Side-chain edits in a nanobody designed against the bacterial toxin RelE

The starting design was a 113-residue nanobody (VHH) that sat against a helical face of the addiction module toxin RelE, using its CDR loops and part of its framework. Nothing was tested at the bench: all structures and all changes in binding are a model's predictions.

RelE sequence: MENVYKVELTRKARRNLNKIPQRITDNFWIWVEDVEMSGVRVARKTKSYHDEPLQGKRFGQRSIRLNQSYRAFYREKNNGVVELIEVLEINKHDY

Starting nanobody sequence: DVQLQASGGGSVQAGGSLRLSCVASQNAKIGSVAGWYRQVPGSQRERVALIAGADTSYAGSVEGRFTISRDNAKNSIYLQMNNLKPEDSAVYYCRALIDGFYWGQGTQVTVSS

Predicted structure:
């Protein structure tokens, strides 16, 4: 897979970011900056992001960890874009 | 219409200091994440300093000598560069989060021995 540098956010992801703590949105935007500077394939090598593929309802998506409670969900589109789908607080029942 | 204006570059002797400034246009507010980058001809642009909220980080080659800061009232970020070395010579760019990331125009820093 080719490295991808372009990041786009869905309207849902933008709404999520308006409602979560500033420290978490800072971590999200640092990740975006890393992707736009070095590409998503390089950003995945950063262990603290815990970038992993998802299963089940989110098959074809990946997540990164913004802290112990929050994750960002994304996919790589065929047009060479990383699409940020949503940013959510992880419920303990969802483990 | 969103613009970042970088300034403060110039020529100095090794060991000297410069302060770079980057101000966003009045119709755009710099968000919590911003940084300074530099580029020498023929190389990729490298991140020198990043500020995110109250946290700062630096490239190893400048740590202890450079300080990034912000002044939200002036809608600005700064880079204080102390103990400058010839290898710090480059075009410096600011980058700031507004509704996405934007680049400022470069400002030349030249350090002579």
């Amino acid at each position: 897979m080719e490295n991808v540098y372009k990041v786009e956010l869905t309207r849902k992801a933008r709404r999520n970011l308006n409602k979560i703590p500033q420290r978490i949105t800072d971590n999200f935007w640092i990740w975006v900056e890393d992707v736009e500077m070095s590409g998503v394939r390089v950003a995945r090598k950063t262990k603290s992001y815990h970038d992993e593929p998802l299963q089940g309802k989110r098959f074809g998506q990946r997540s990164i960890r913004l802290n112990q409670s929050y994750r960002a969900f994304y996919r790589e589109k065929n047009n060479g874009v990383v699409e940020l789908i949503e940013v959510l607080e992880i419920n303990k029942h969802d483990y | 219409d969103v613009q970042l204006q970088a300034s403060g570059g110039g020529s100095v002797q090794a060991g000297g200091s410069l302060r770079l400034s980057c101000v966003a246009s009045q119709n755009a507010k710099i968000g919590s994440v911003a940084g300074w980058y530099r580029q020498v001809p023929g190389s990729q642009r490298e991140r020198v300093a990043l500020i995110a909220g109250a946290d700062t980080s630096y490239a190893g080659s400048v740590e202890g000598r450079f300080t990034i800061s912000r002044d939200n009232a002036k809608n600005s970020i700064y880079l204080q560069m102390n103990n400058l070395k010839p290898e710090d010579s480059a075009v410096y760019y600011c980058r700031a989060l507004i509704d996405g990331f934007y680049w400022g125009q470069g400002t030349q820093v030249t350090v002579s021995s």

Residues are numbered sequentially along each chain, not by an antibody scheme. The nanobody's Leu97 and Phe101 lay against RelE Trp29, its Leu50 and Ala52 against Ile30, and its Tyr37 and Trp103 against Met37. Nanobody Arg47 and Arg95 formed salt bridges with an acidic patch comprising RelE Glu33, Asp34 and Glu36. Ser32 of CDR1 hydrogen-bonded to RelE Gln22 and Asp26, and the backbone of CDR3 Asp99 to RelE Arg14. Each round compared an edit with the working design, the best up to that point.

Round 1. L50Y, in CDR2, came out behind in the prediction. Leu50 had rested on RelE Ile30, whereas the tyrosine variant could not be placed reliably on the target. A rigid ring with a polar tip may fit poorly beside this aliphatic residue. Leucine was kept.

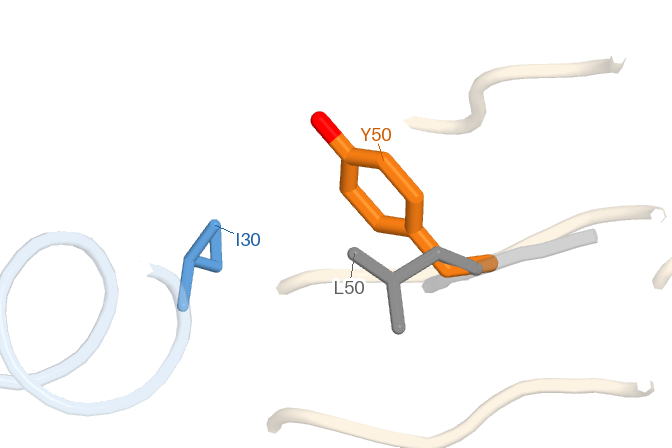
L50Y beside RelE Ile30, with the old side chain in gray, the new one in orange and target residues in blue. Each close-up shows one of several predicted models, with close polar atoms joined by dashes; the text follows the consensus of the predictions, so the two can differ.

Round 2. A54S, also in CDR2, left predicted binding about level. Neither alanine nor serine made lasting contact with RelE, so the added hydroxyl had no evident partner. Elsewhere, nanobody Ser32 lost its hydrogen bond to RelE Gln22, without an apparent net cost. The edit was not adopted.

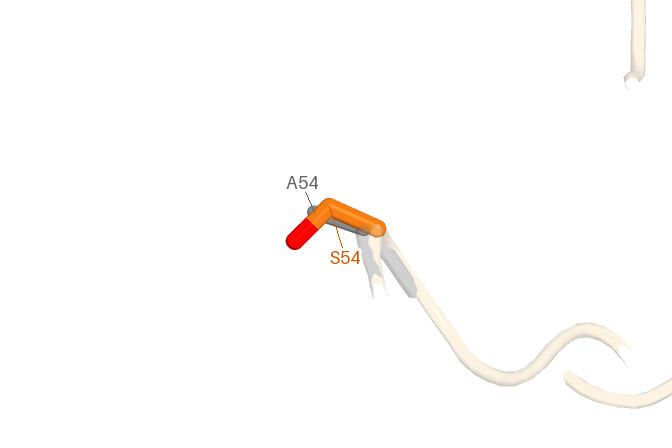
The A54S site, with no target residue near enough to be drawn.

Round 3. L97K, in CDR3, gave a poorer predicted binder. Leu97 had lain against RelE Trp29, and with lysine the binding arrangement became uncertain. Lysine can pair with aromatic rings, but here a flexible, charged chain was probably a poor substitute for a compact hydrophobic one. Leu97 stayed.

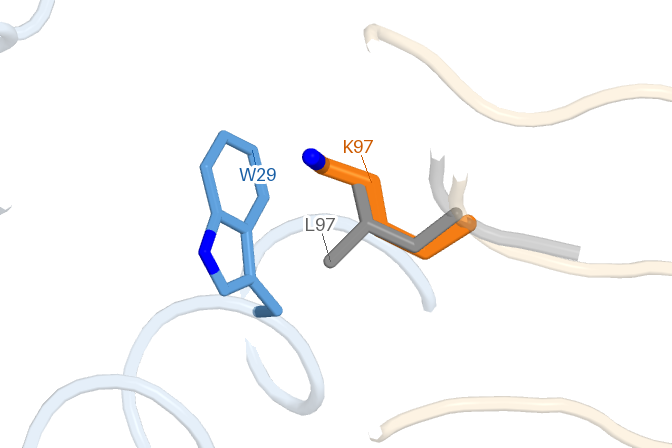
L97K shown with RelE Trp29.

Round 4. L97M also fell behind the working design in the prediction. Leucine's contact with RelE Trp29 again gave way to an uncertain complex. Since methionine is nonpolar and of similar size, hydrophobicity alone seemed insufficient, and leucine's branched shape may matter. The edit was discarded.

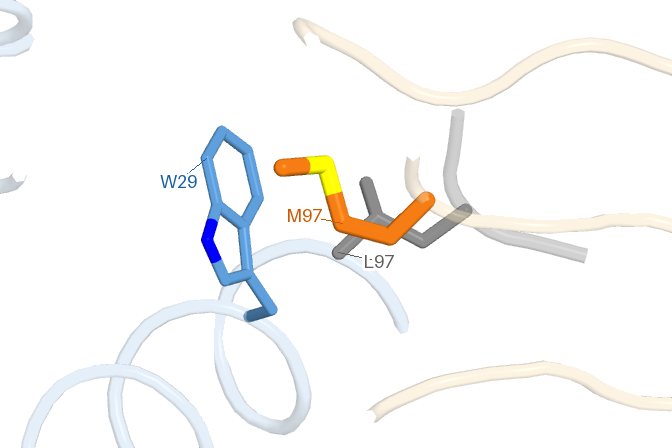
L97M next to RelE Trp29.

Round 5. With F101H in CDR3, the nanobody was a much poorer predicted binder. Phe101 had covered RelE Trp29, Val32 and Glu33, while the histidine variant had no dependable placement. The smaller, more polar ring presumably could not cover this largely hydrophobic surface as well. Phenylalanine was retained.

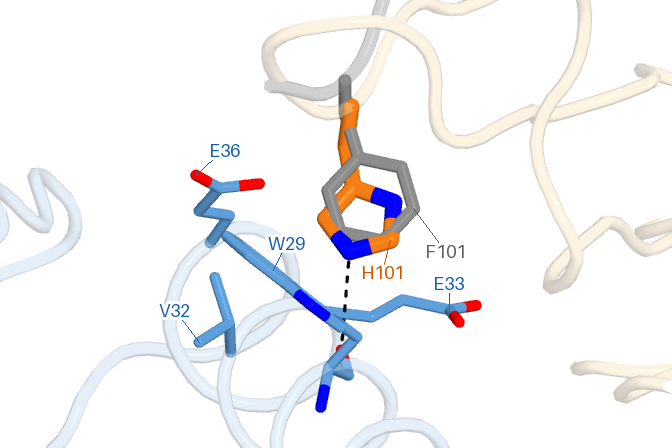
F101H among RelE Trp29, Val32, Glu33 and Glu36.

Round 6. D55K, in CDR2, came out ahead in the prediction. Neither the aspartate nor the lysine touched RelE consistently, so direct contacts did not explain the gain. Reversing the charge might suit the acidic binding face at longer range, although RelE's basic Arg23 also lay nearby. The variant became the working design.

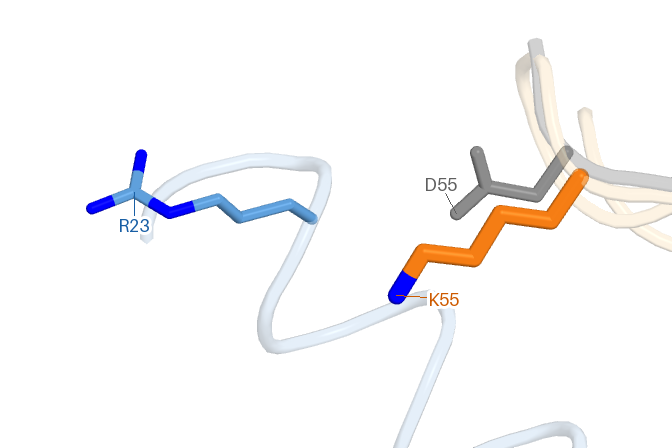
D55K with RelE Arg23.

Round 7. K29R, in CDR1, made no appreciable difference to the prediction. The edit preserved the positive charge, and neither side chain engaged RelE steadily. A contact present in the working design, between nanobody Val33 and RelE Trp29, dropped out of this model. Lys29 was left in place.

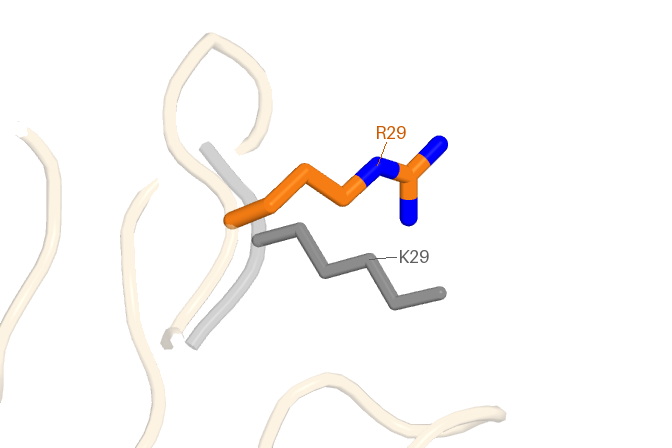
The K29R site, with no target residue within drawing range.

Round 8. V33A put the nanobody far behind in the prediction. Val33 of CDR1 had leaned on RelE Trp29, and the alanine variant lacked a well-defined binding position. Because that contact had lapsed harmlessly in round 7, valine's extra bulk may also serve to support the loop or neighboring side chains. Valine was kept.

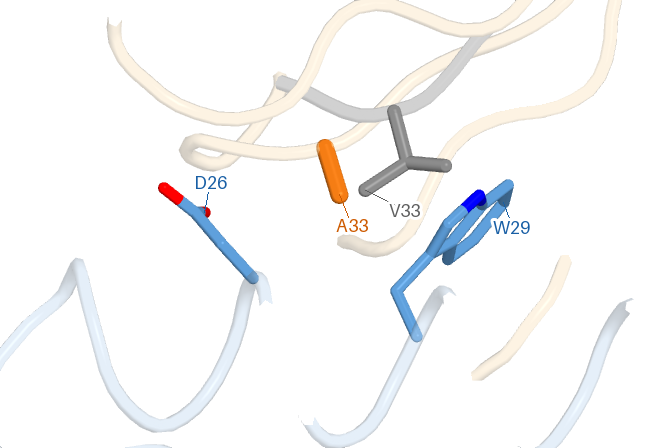
V33A near RelE Asp26 and Trp29.

Round 9. S32Q, in CDR1, produced a much poorer predicted binder. Serine had hydrogen-bonded to RelE Gln22 and Asp26, but glutamine merely rested against Gln22. Nanobody Tyr37 also stopped packing against RelE Glu33, and Phe101 against Trp29. The longer side chain probably could not reproduce serine's close-range bonding and unsettled the wider interface. It was not carried forward.

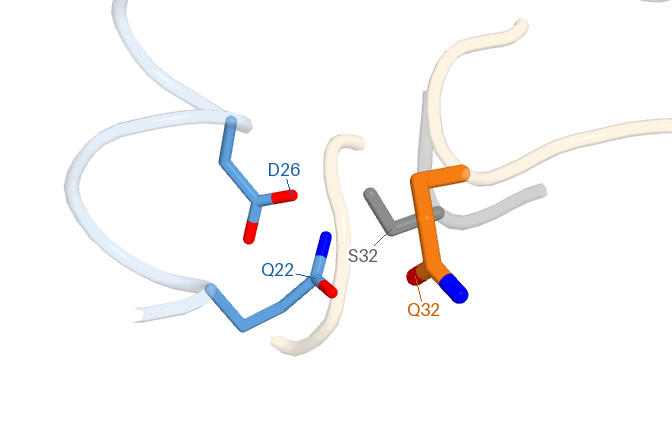
S32Q facing RelE Gln22 and Asp26.

Round 10. S32I likewise came out far behind in the prediction. Isoleucine has no hydroxyl to offer RelE Gln22 and Asp26, and the model settled on no reliable complex. Together with the glutamine result, this suggested a site that needs a side chain both small and polar. Ser32 remained.

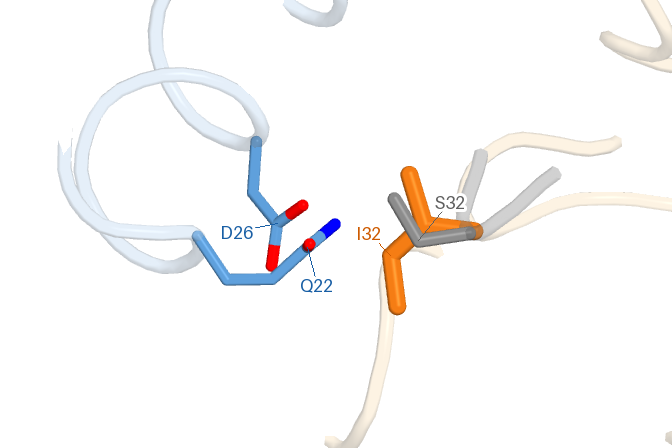
L-isoleucine replacing serine in S32I, beside RelE Gln22 and Asp26.

Round 11. L97P yielded a far poorer predicted binder. Leucine's packing against RelE Trp29 was replaced by no trustworthy arrangement. Proline lacks leucine's reach, and it also restricts the backbone and removes an amide hydrogen, which may have distorted CDR3. The working design was unchanged.

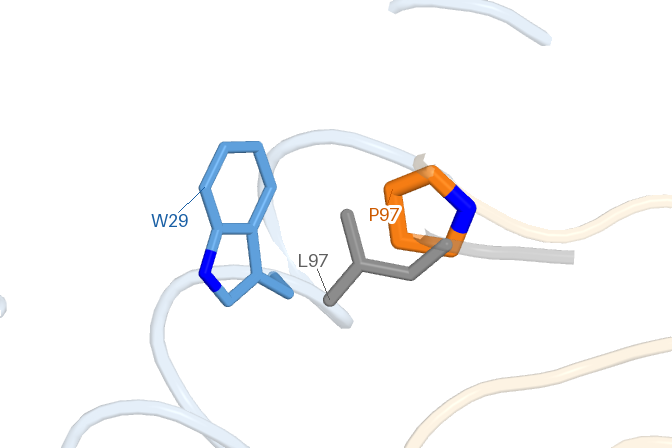
L97P with RelE Trp29, the variant overlaid on the earlier design's pose.

Round 12. R95K, in CDR3, made the nanobody a better predicted binder. Lysine preserved arginine's salt bridges to RelE Glu33 and Glu36. New packing appeared around it, with nanobody Arg47 and Leu50 meeting RelE Glu33, and Phe101 meeting Glu36. The slimmer cation may have let its neighbors settle closer while still pairing with the acidic patch. Lys95 joined Lys55 in the working design.

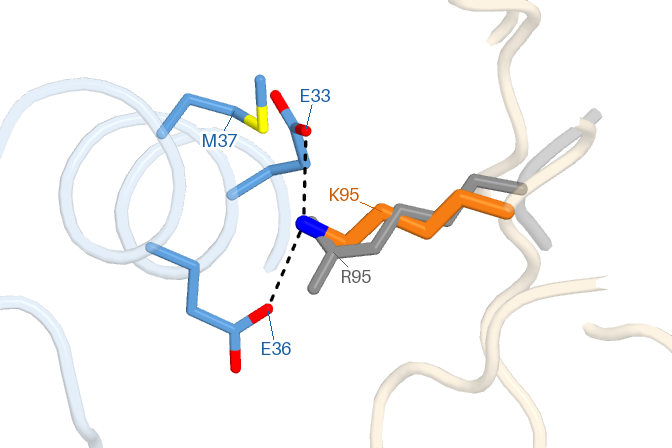
R95K with RelE Glu33, Glu36 and Met37.

Round 13. L50I came out roughly even in the prediction. Leucine had touched RelE Ile30 and Glu33, whereas isoleucine reached only Glu33, and nanobody Arg47 no longer packed against that glutamate. The position thus seemed to tolerate an aliphatic residue of the same size, unlike tyrosine, without depending on the Ile30 contact. Leu50 was kept.

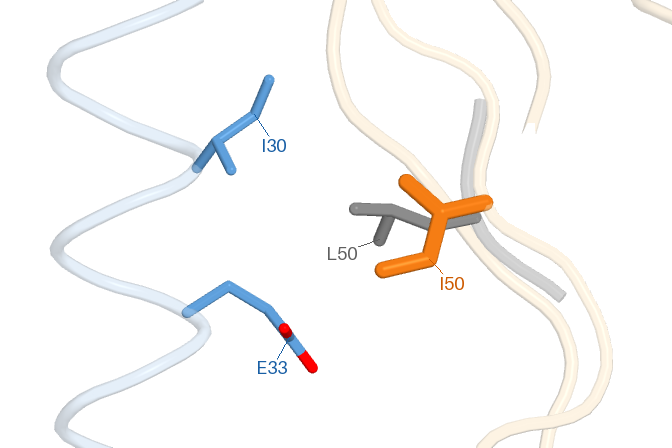
L50I alongside RelE Ile30 and Glu33.

Round 14. G100R, in CDR3, moved the design ahead in the prediction. Glycine had only grazed RelE Trp29, and arginine found no lasting partner. Nanobody Lys95 gained packing against RelE Glu33, while Arg47 lost it. These shifts did not clearly account for the gain, which might reflect added positive charge or a less flexible loop. Arg100 was carried forward.

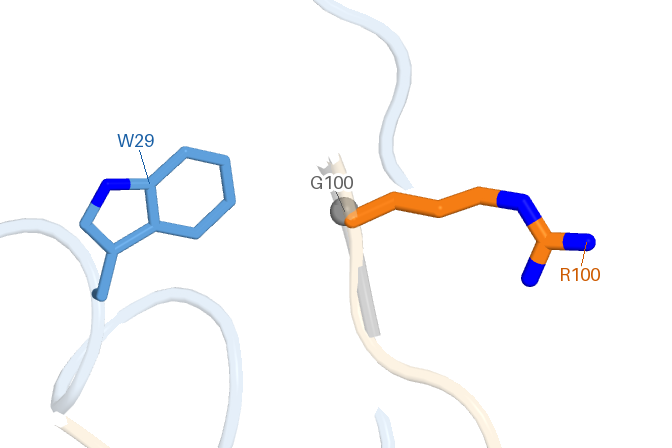
G100R near RelE Trp29.

Round 15. K95H left the nanobody far behind in the prediction. Lysine had packed against RelE Glu33 and formed salt bridges with it and Glu36. Histidine still touched Glu33 and hydrogen-bonded to it, but the ionic pairing was gone. Being shorter and mostly uncharged at neutral pH, it probably could not serve the acidic patch as lysine and arginine had. Lys95 stayed.

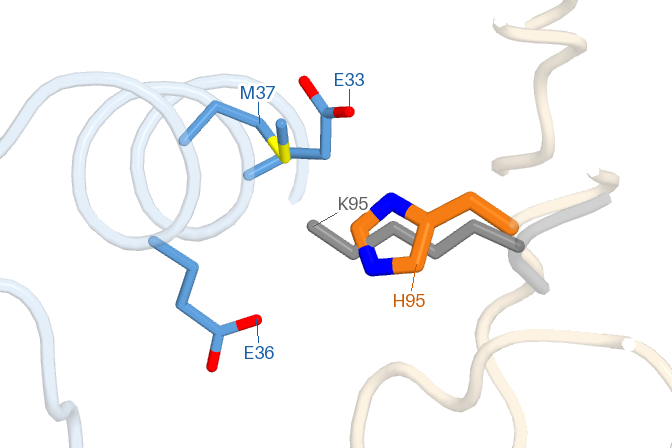
K95H with RelE Glu33, Glu36 and Met37.

Round 16. L97F gave a much poorer predicted binder. Phenylalanine lay against RelE Trp29 as leucine had, but nanobody Lys95 lost its packing against RelE Glu33. The larger ring may have disturbed the surrounding fit, so simply touching the tryptophan appeared not to be enough. Leucine was retained.

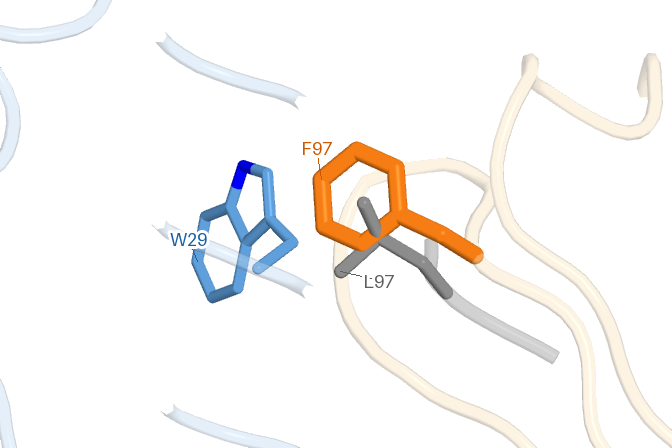
L97F beside RelE Trp29.

Round 17. With F101V, the design fell far behind in the prediction. Phe101 had spanned RelE Trp29, Val32, Glu33 and Glu36, and the valine variant could not be positioned with any certainty. Valine is nonpolar but short, so this and the histidine result pointed to a need for both size and hydrophobicity. The edit was dropped.

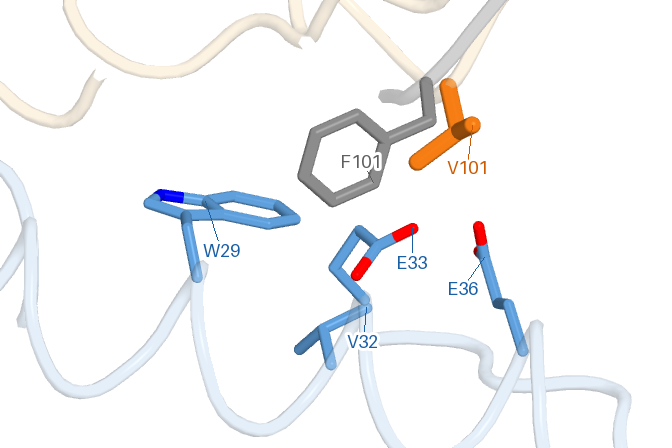
F101V among RelE Trp29, Val32, Glu33 and Glu36, the variant overlaid on the earlier design's pose.

The best design overall carried D55K, R95K and G100R. It was a far better predicted binder than the starting nanobody, and its interface was modelled with confidence.

Final nanobody sequence: DVQLQASGGGSVQAGGSLRLSCVASQNAKIGSVAGWYRQVPGSQRERVALIAGAKTSYAGSVEGRFTISRDNAKNSIYLQMNNLKPEDSAVYYCKALIDRFYWGQGTQVTVSS

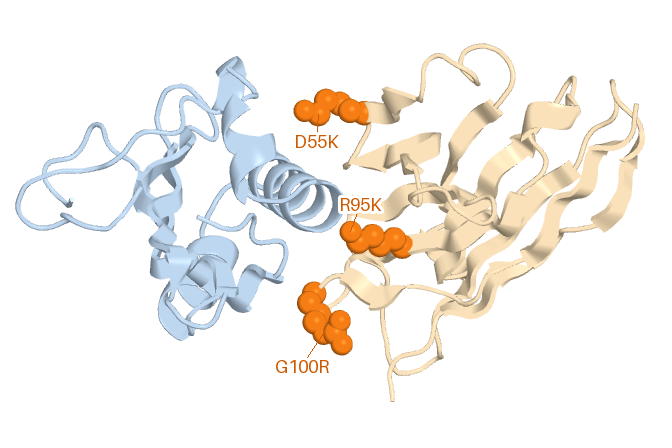
The whole final complex, with RelE in pale blue, the nanobody in pale orange and side chains that differ from the start as orange spheres.

Against this face of RelE, the predictions favor closely fitted hydrophobic side chains around Trp29: on the nanobody, valine at 33, leucine at 97 and phenylalanine at 101. They favor a long, positively charged residue at nanobody position 95, lysine over arginine, to pair with RelE Glu33 and Glu36, and a small hydrogen-bonding serine at 32 for RelE Gln22 and Asp26. Nanobody Tyr37, Arg47, Ala52, Asp99 and Trp103 completed the final interface but were never varied, so their preferences remain unknown.

Added positive charge at nanobody positions 55 and 100 was also favored despite the absence of steady contacts, and position 50 accepted leucine or isoleucine. The predictions argue against enlarging Ser32, trimming Val33, putting tyrosine at 50 or histidine at 95, and making Phe101 smaller or more polar. They also argue against replacing Leu97, where even hydrophobic substitutes came out behind.